Substitutions in a nanobody designed against a GYD domain-containing protein

The target was a GYD domain-containing protein from Pseudomonadota.

Target sequence: MSYVTVSNWNLESWDDSMLGIAQDKFVPMIQALGATTVSMVRTGDLSMMVVTHYPDGETAKIAAEKISEIRSEAAAEFSMSLVSVQAGEVLASG

Starting nanobody, numbered sequentially along the chain: QVQLQESGGGLVQAGGSLRLSCAASGSSISGKIVGWYRQAPGKQREFVAISFRSFPVYAGSVKGRFTISRDNAKNTVYLQMNSLEPEDTAVYYCNVLIKGRDYWGQGTQVTVSA

Predicted starting complex, target first:
């Protein structure tokens, strides 16, 4: 069954230049660890959500430590803070 | 001003090896995300390898064949490319992310002949 992680973030400030960096570096890095899709979603003036799909929970489990390190680097590089992480199997989709 | 200079590209036969170097000036790469990207004719630039807190991340097509490394004292990033295939033919660019800003080198051509 496919598997999804969702991380929520607060930002100190919004800078559109970080979107190109996210697209060129962080998305491919996460995909190289086994993610099938990565979506970075603006949820407020200074908040965003990262939704990552994996083909299964084992792929997500194997990636988890390196994903945590990527999150720490993103936090430092873009001056943002991780608020929460939720994860689970996809029970239904379309 | 941050500048990146690649070297080590060239023509090599399939199965061969090359080592690319990227010397940085104007800022330290210590503690920074550094990486290699490549662009083949008619294709979009693609990620090859990123050195991230002393552990690497690789594109699936090069995993097991390419190794990224760095020497912070020399302010230099390396890409060791082994078991080269014609599909590895591209211009290779090094990259460093510093204070939220990307810096790119001019690129070095790698050509792998059958």
């Amino acid at each position: 069954m496919s598997y999804v992680t969702v991380s929520n973030w607060n930002l100190e400030s919004w800078d559109d230049s970080m979107l190109g960096i996210a697209q060129d570096k962080f998305v491919p890095m996460i995909q190289a660890l086994g993610a099938t899709t990565v979506s970075m979603v603006r949820t407020g003036d200074l908040s965003m959500m990262v939704v990552t799909h994996y083909p299964d929970g084992e792929t997500a489990k194997i990636a988890a430590e390196k994903i945590s390190e990527i999150r720490s680097e993103a936090a430092a590089e873009f001056s943002m803070s991780l608020v929460s992480v939720q994860a689970g199997e996809v029970l239904a989709s379309g | 001003q941050v500048q990146l200079q690649e070297s080590g590209g060239g023509l090599v036969q399939a199965g061969g090896s090359l080592r690319l170097s990227c010397a940085a000036s104007g800022s330290s790469i210590s503690g920074k995300i550094v990486g290699w990207y490549r662009q083949a004719p008619g294709k979009q630039r693609e990620f090859v390898a990123i050195s991230f807190r002393s552990f690497p991340v690789y594109a699936g097509s090069v995993k097991g064949r390419f190794t990224i490394s760095r020497d912070n004292a020399k302010n230099t990033v390396y890409l060791q490319m082994n078991s080269l295939e014609p599909e590895d033919t591209a211009v290779y660019y090094c990259n460093v992310l510093i204070k939220g800003r990307d810096y790119w080198g001019q690129g070095t051509q790698v050509t792998v002949s059958a």

All structures and binding changes were computed, not measured, and reflect how a structure prediction model rated each variant's interface.

Round 1 introduced Arg53Glu+Ile98His into the starting design, the first baseline, and gave a poorer predicted binder. In CDR2, Arg53 had formed a salt bridge with target Glu73, which Glu53 only grazed, and binder Phe52 lost contact with target Glu69. CDR3 position 98 remained marginal to target Glu77. Placing an acid beside the target's glutamates was the likelier cause, although it was not tested alone.

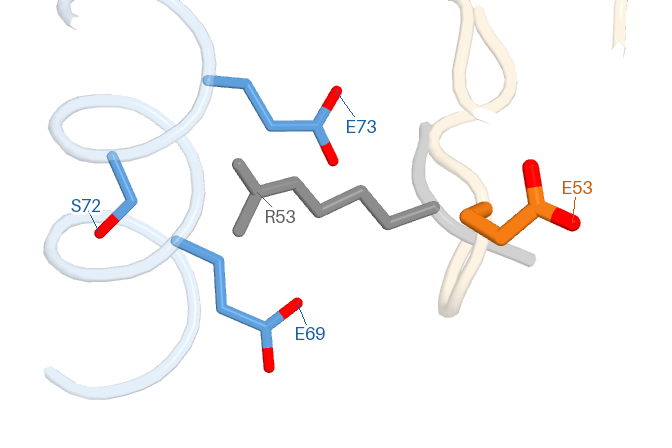
Arg53Glu near target Glu69, Ser72 and Glu73, with the old side chain in gray, the new one in orange and target residues in blue. These views use one predicted model apiece and draw its polar contacts as dashes; some don't hold up in repeat predictions, and the text doesn't count them.

In round 2, Arg53Leu+Asp102Ala was expected to be a far weaker binder, and the model could not place it reliably. The pair removed salt bridges from both CDR2 (Arg53 to target Glu73) and CDR3 (Asp102 to target Lys25). Either loss could have been responsible.

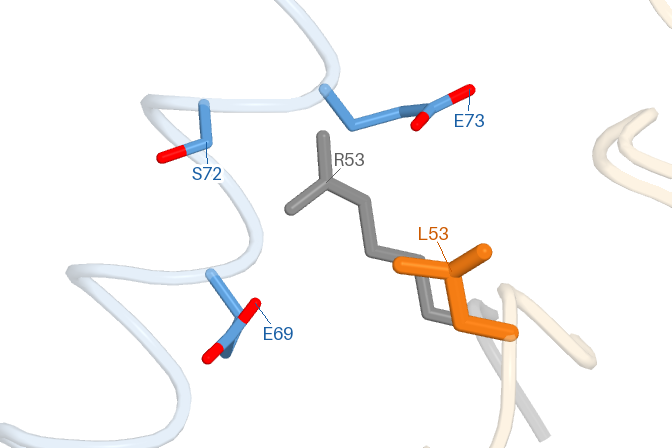
Arg53Leu laid onto the earlier design's pose, near target Glu69, Ser72 and Glu73.

Gly31Thr+Pro56His, in round 3, left predicted binding about the same. Gly31 in CDR1 had only brushed target Glu73, and neither new residue engaged the target consistently. Framework Phe47 lost contact with target Ala32 at no evident cost. The baseline was kept.

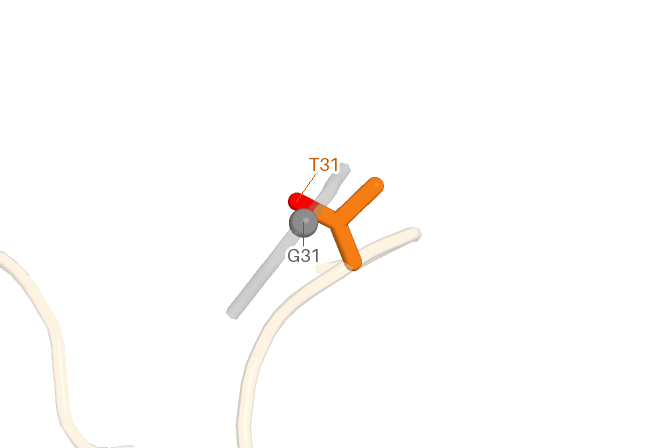
Gly31Thr, with no target residue close enough to be drawn.

Round 4 tested Phe52Val+Asp102Tyr, which the model found far less likely to bind. No dependable complex emerged. Phe52 had lain against target Glu69, Ile70 and Glu73, a helical surface that valine was probably too short to cover. Tyr102 also gave up the charge pairing with target Lys25, so the effects could not be separated.

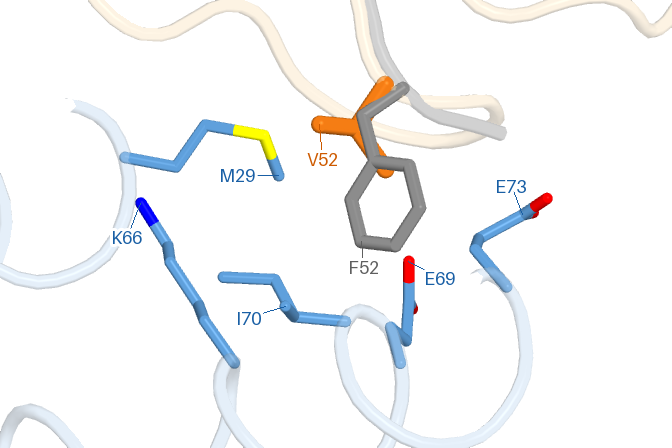
Phe52Val near target Met29, Lys66, Glu69, Ile70 and Glu73.

With Lys32Arg+Pro56Leu, round 5 produced a better predicted binder, which became the baseline. Neither position, in CDR1 and CDR2 respectively, made lasting contact with the target before or after, and Phe47 again lost target Ala32, so the contacts did not explain the gain. An indirect effect on loop shape was possible, since Arg53 now paired with target Glu69 instead of Glu73.

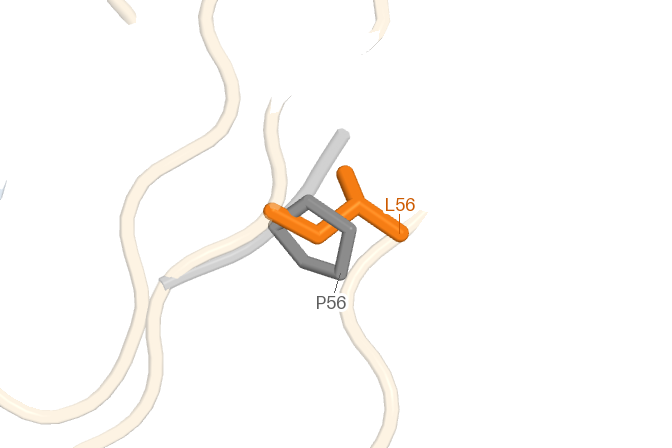
Pro56Leu, with the old binder laid onto the new pose and no target residue close enough to be drawn.

In round 6, Ile98Ala was about as likely to bind as the baseline, by the model, and was not adopted. Both residues made only glancing contact with target Glu77, suggesting that this CDR3 side chain contributed little.

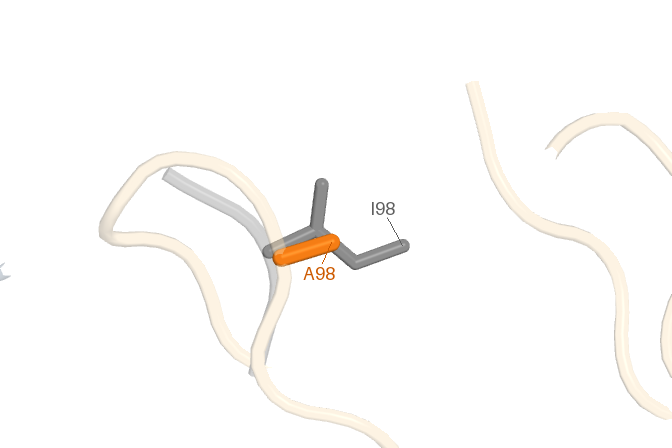
Ile98Ala, with no target residue close enough to be drawn.

Ile50Asp+Leu97Arg followed in round 7 and was a far poorer predicted binder, with no reliable placement on the target. Ile50 in CDR2 had rested against target Lys25, Pro28 and Met29, and Leu97 in CDR3 against Ile21, Lys25, Phe26 and Glu77. Both substitutions put charge into largely nonpolar packing, where shedding water would probably be costly.

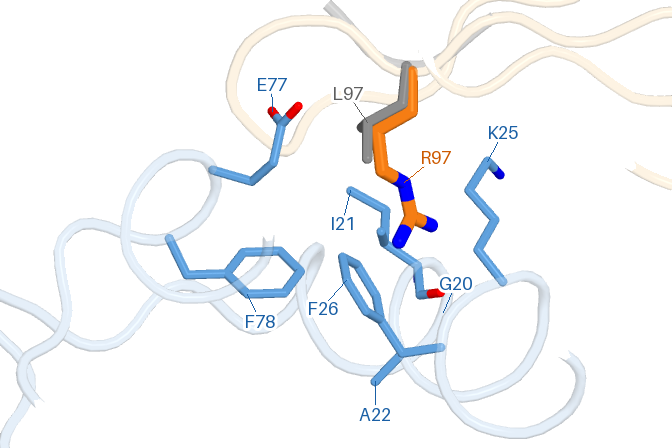
Leu97Arg laid onto the earlier design's pose, near target Ile21, Lys25, Phe26, Glu77 and Phe78.

Round 8 combined Ile50Trp+Arg53Thr, and the variant was expected to be a much weaker binder. Its binding position was uncertain. Tryptophan may have been too large for the space by target Pro28 and Met29, while threonine could not replace the salt bridge from Arg53 to target Glu69.

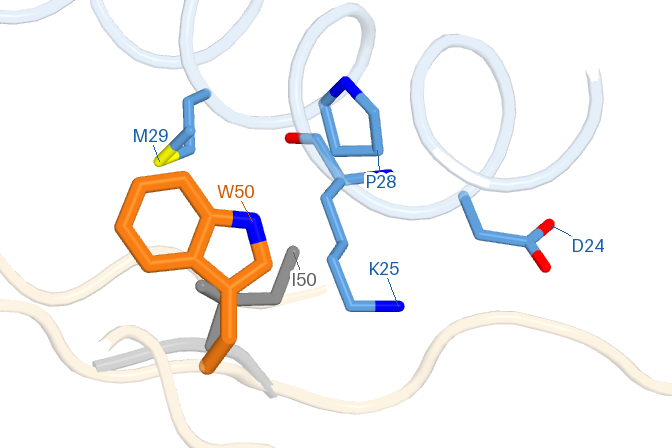
Ile50Trp laid onto the earlier design's pose, near target Asp24, Lys25, Pro28 and Met29.

Arg53Lys, in round 9, made little difference to predicted binding, and arginine was retained. Lysine only skimmed target Glu69, where arginine had formed a salt bridge. A positive charge near this acidic patch may therefore have mattered more than the exact pairing.

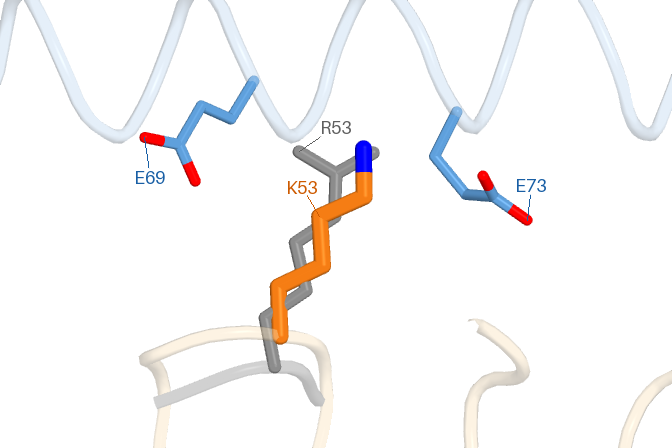
Arg53Lys near target Glu69 and Glu73.

In round 10, Ile50Phe was less likely to bind, by the model. The ring kept contact with target Lys25 and Met29 but lost Pro28. Binder Phe52 also lost target Met29, and binder Asp102 lost target Ile21. The bulkier side chain apparently disturbed the surrounding fit, consistent with the earlier tryptophan variant.

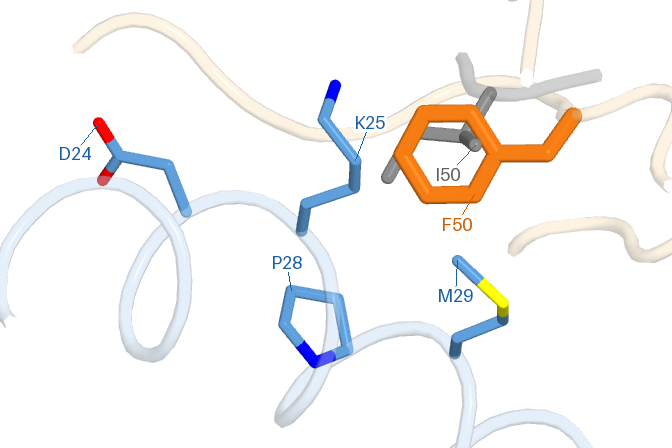
Ile50Phe near target Asp24, Lys25, Pro28 and Met29.

Round 11 tested Val57Met in CDR2, which was also a poorer predicted binder. Both side chains met target Met29 and Ala32, so the contacts offered no explanation. Compact valine may simply have suited the site better than a long, flexible chain.

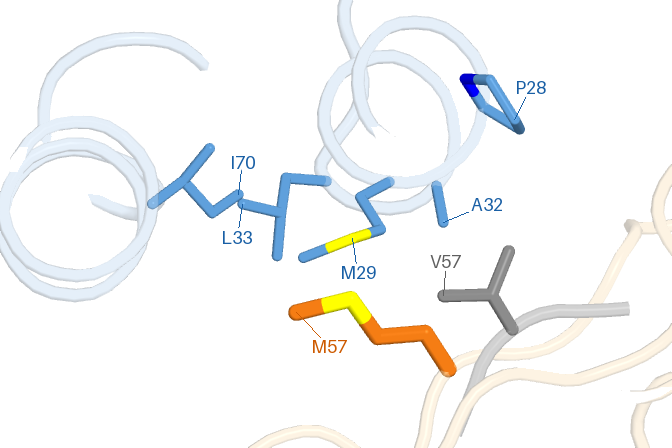
Val57Met near target Pro28, Met29, Ala32, Leu33 and Ile70.

Ser54Asp, in round 12, was expected to be a stronger binder and became the baseline. At this CDR2 position, a hydrogen bond to target Lys66 became a salt bridge. The added attraction seemingly outweighed both the nearby negative charge of target Glu69 and the loss of contact between binder Phe55 and target Ile70.

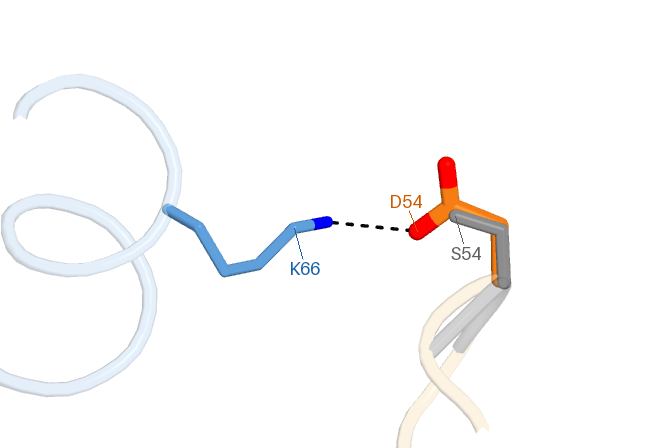
Ser54Asp beside target Lys66.

Round 13 applied Asp54Ser+Leu97Ile and yielded a far poorer predicted binder. The restored serine scarcely reached target Lys66, and Arg53 lost its salt bridge to target Glu69. Ile97 kept target Ile21 and Lys25 but no longer met Phe26 or Glu77. Added contacts from binder Tyr37 and Phe55 did not compensate. The drop exceeded the previous round's gain, suggesting that isoleucine, which branches closer to the backbone than leucine, also fitted poorly.

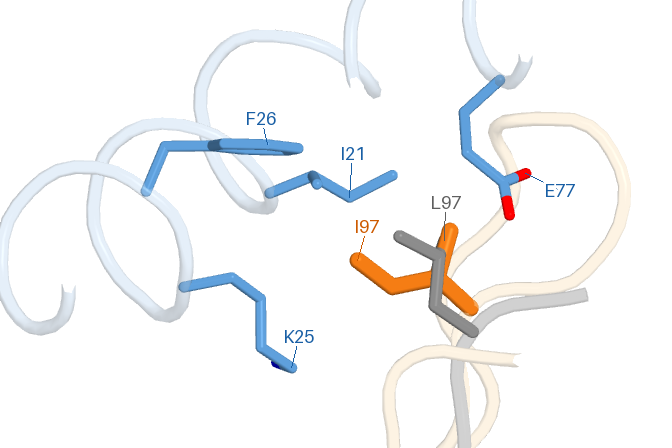
Leu97Ile near target Ile21, Lys25, Phe26 and Glu77.

In round 14, Phe55Arg+Asp102Gly was much less likely to bind, by the model, and docked differently. Phe55 in CDR2 had covered target Met29, Leu33 and Lys66, whereas Arg55 lay by Ala32 and Gly34. Asp102 had touched target Ile21 and paired with Lys25, whereas Gly102 made a backbone hydrogen bond to Glu73. Losing nonpolar packing and a salt bridge together plausibly unseated the nanobody.

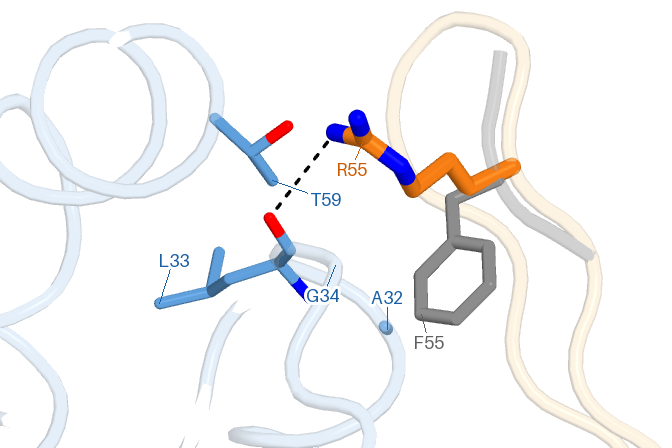
Phe55Arg, with the old binder laid onto the new pose, near target Ala32, Leu33, Gly34 and Thr59.

Phe52Trp+Phe55Met gave a better predicted binder in round 15 and was carried forward as the baseline. Each kept its predecessor's target partners: Met29, Glu69, Ile70 and Glu73 for Trp52, and Met29, Leu33 and Lys66 for Met55. Binder Ile33 traded target Glu73 for Met29, Val57 gained target Pro28, and framework Arg45 lost its salt bridge to target Asp24. A broader ring beside a more flexible neighbor may have fitted more closely around Met29, but neither substitution could be credited alone.

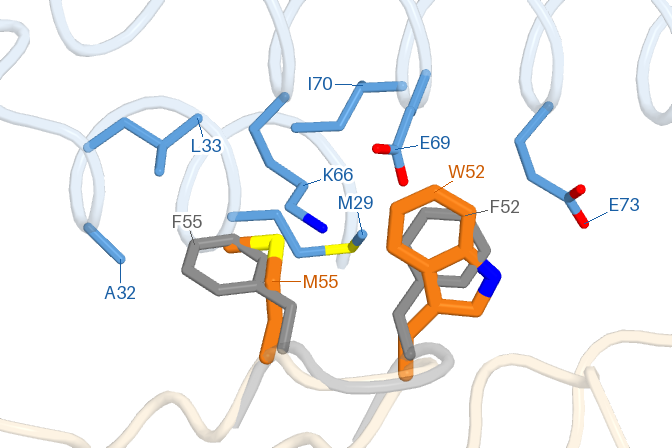
Phe52Trp+Phe55Met near target Met29, Leu33, Lys66, Glu69, Ile70 and Glu73.

In round 16, Arg53His+Leu97Gln was expected to be a far weaker binder. His53 lay against target Glu73 without the salt bridge to Glu69. Gln97 kept target Ile21 and Lys25 and reached Phe78, but lost Phe26 and Glu77. Binder Ile33, Ile50 and Trp52 lost target Met29, Pro28 and Glu69, respectively, which a new salt bridge from Arg32 to target Glu77 did not offset. Both the reduced positive charge and a polar amide in place of leucine could have contributed.

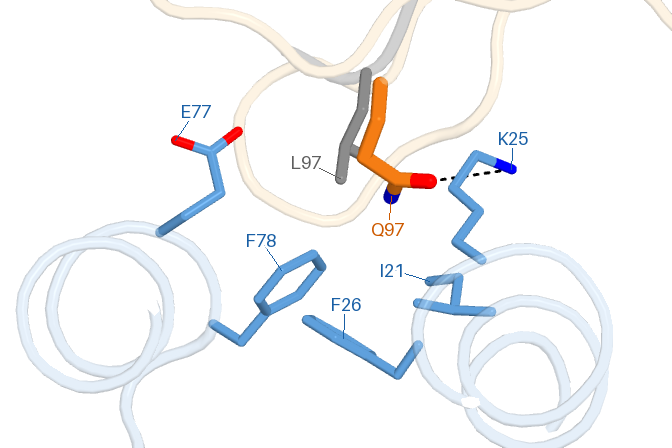
Leu97Gln near target Ile21, Lys25, Phe26, Glu77 and Phe78.

The best design overall came from round 15 and carried Lys32Arg+Phe52Trp+Ser54Asp+Phe55Met+Pro56Leu. It was a far better predicted binder than the starting nanobody, and its interface was modelled with confidence.

Final sequence: QVQLQESGGGLVQAGGSLRLSCAASGSSISGRIVGWYRQAPGKQREFVAISWRDMLVYAGSVKGRFTISRDNAKNTVYLQMNSLEPEDTAVYYCNVLIKGRDYWGQGTQVTVSA

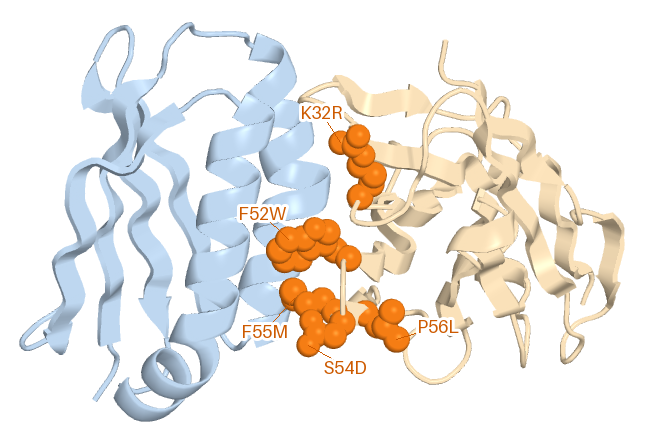
The whole final complex, with the target in pale blue, the binder in pale orange and the side chains that differ from the start as orange spheres.

Overall, the predictions favored close nonpolar packing on the target's helices, flanked by complementary charges. Around target Pro28 and Met29, they favored compact Ile50 and Val57, a large aromatic residue at binder position 52, and a nonpolar one at 55, with Trp52 and Met55 the best pair tried. Leu97 was preferred against target Ile21 and Phe26. The favored charges were an acid at binder position 54 for target Lys66, a base at 53 near Glu69 and Glu73, and Asp102 for Lys25. Binder Ile33, Tyr37, Phe47 and Asn95, and backbone hydrogen bonds from Lys99 and Gly100 to target Glu77, completed the interface but were never varied, while positions 31, 56 and 98 tolerated change. The predictions argued against larger side chains at 50 and 57, and against charged or polar ones in the nonpolar patches. They also disfavored replacing Leu97, Asp102 or the positive charge at 53, although these three were only ever removed alongside another substitution.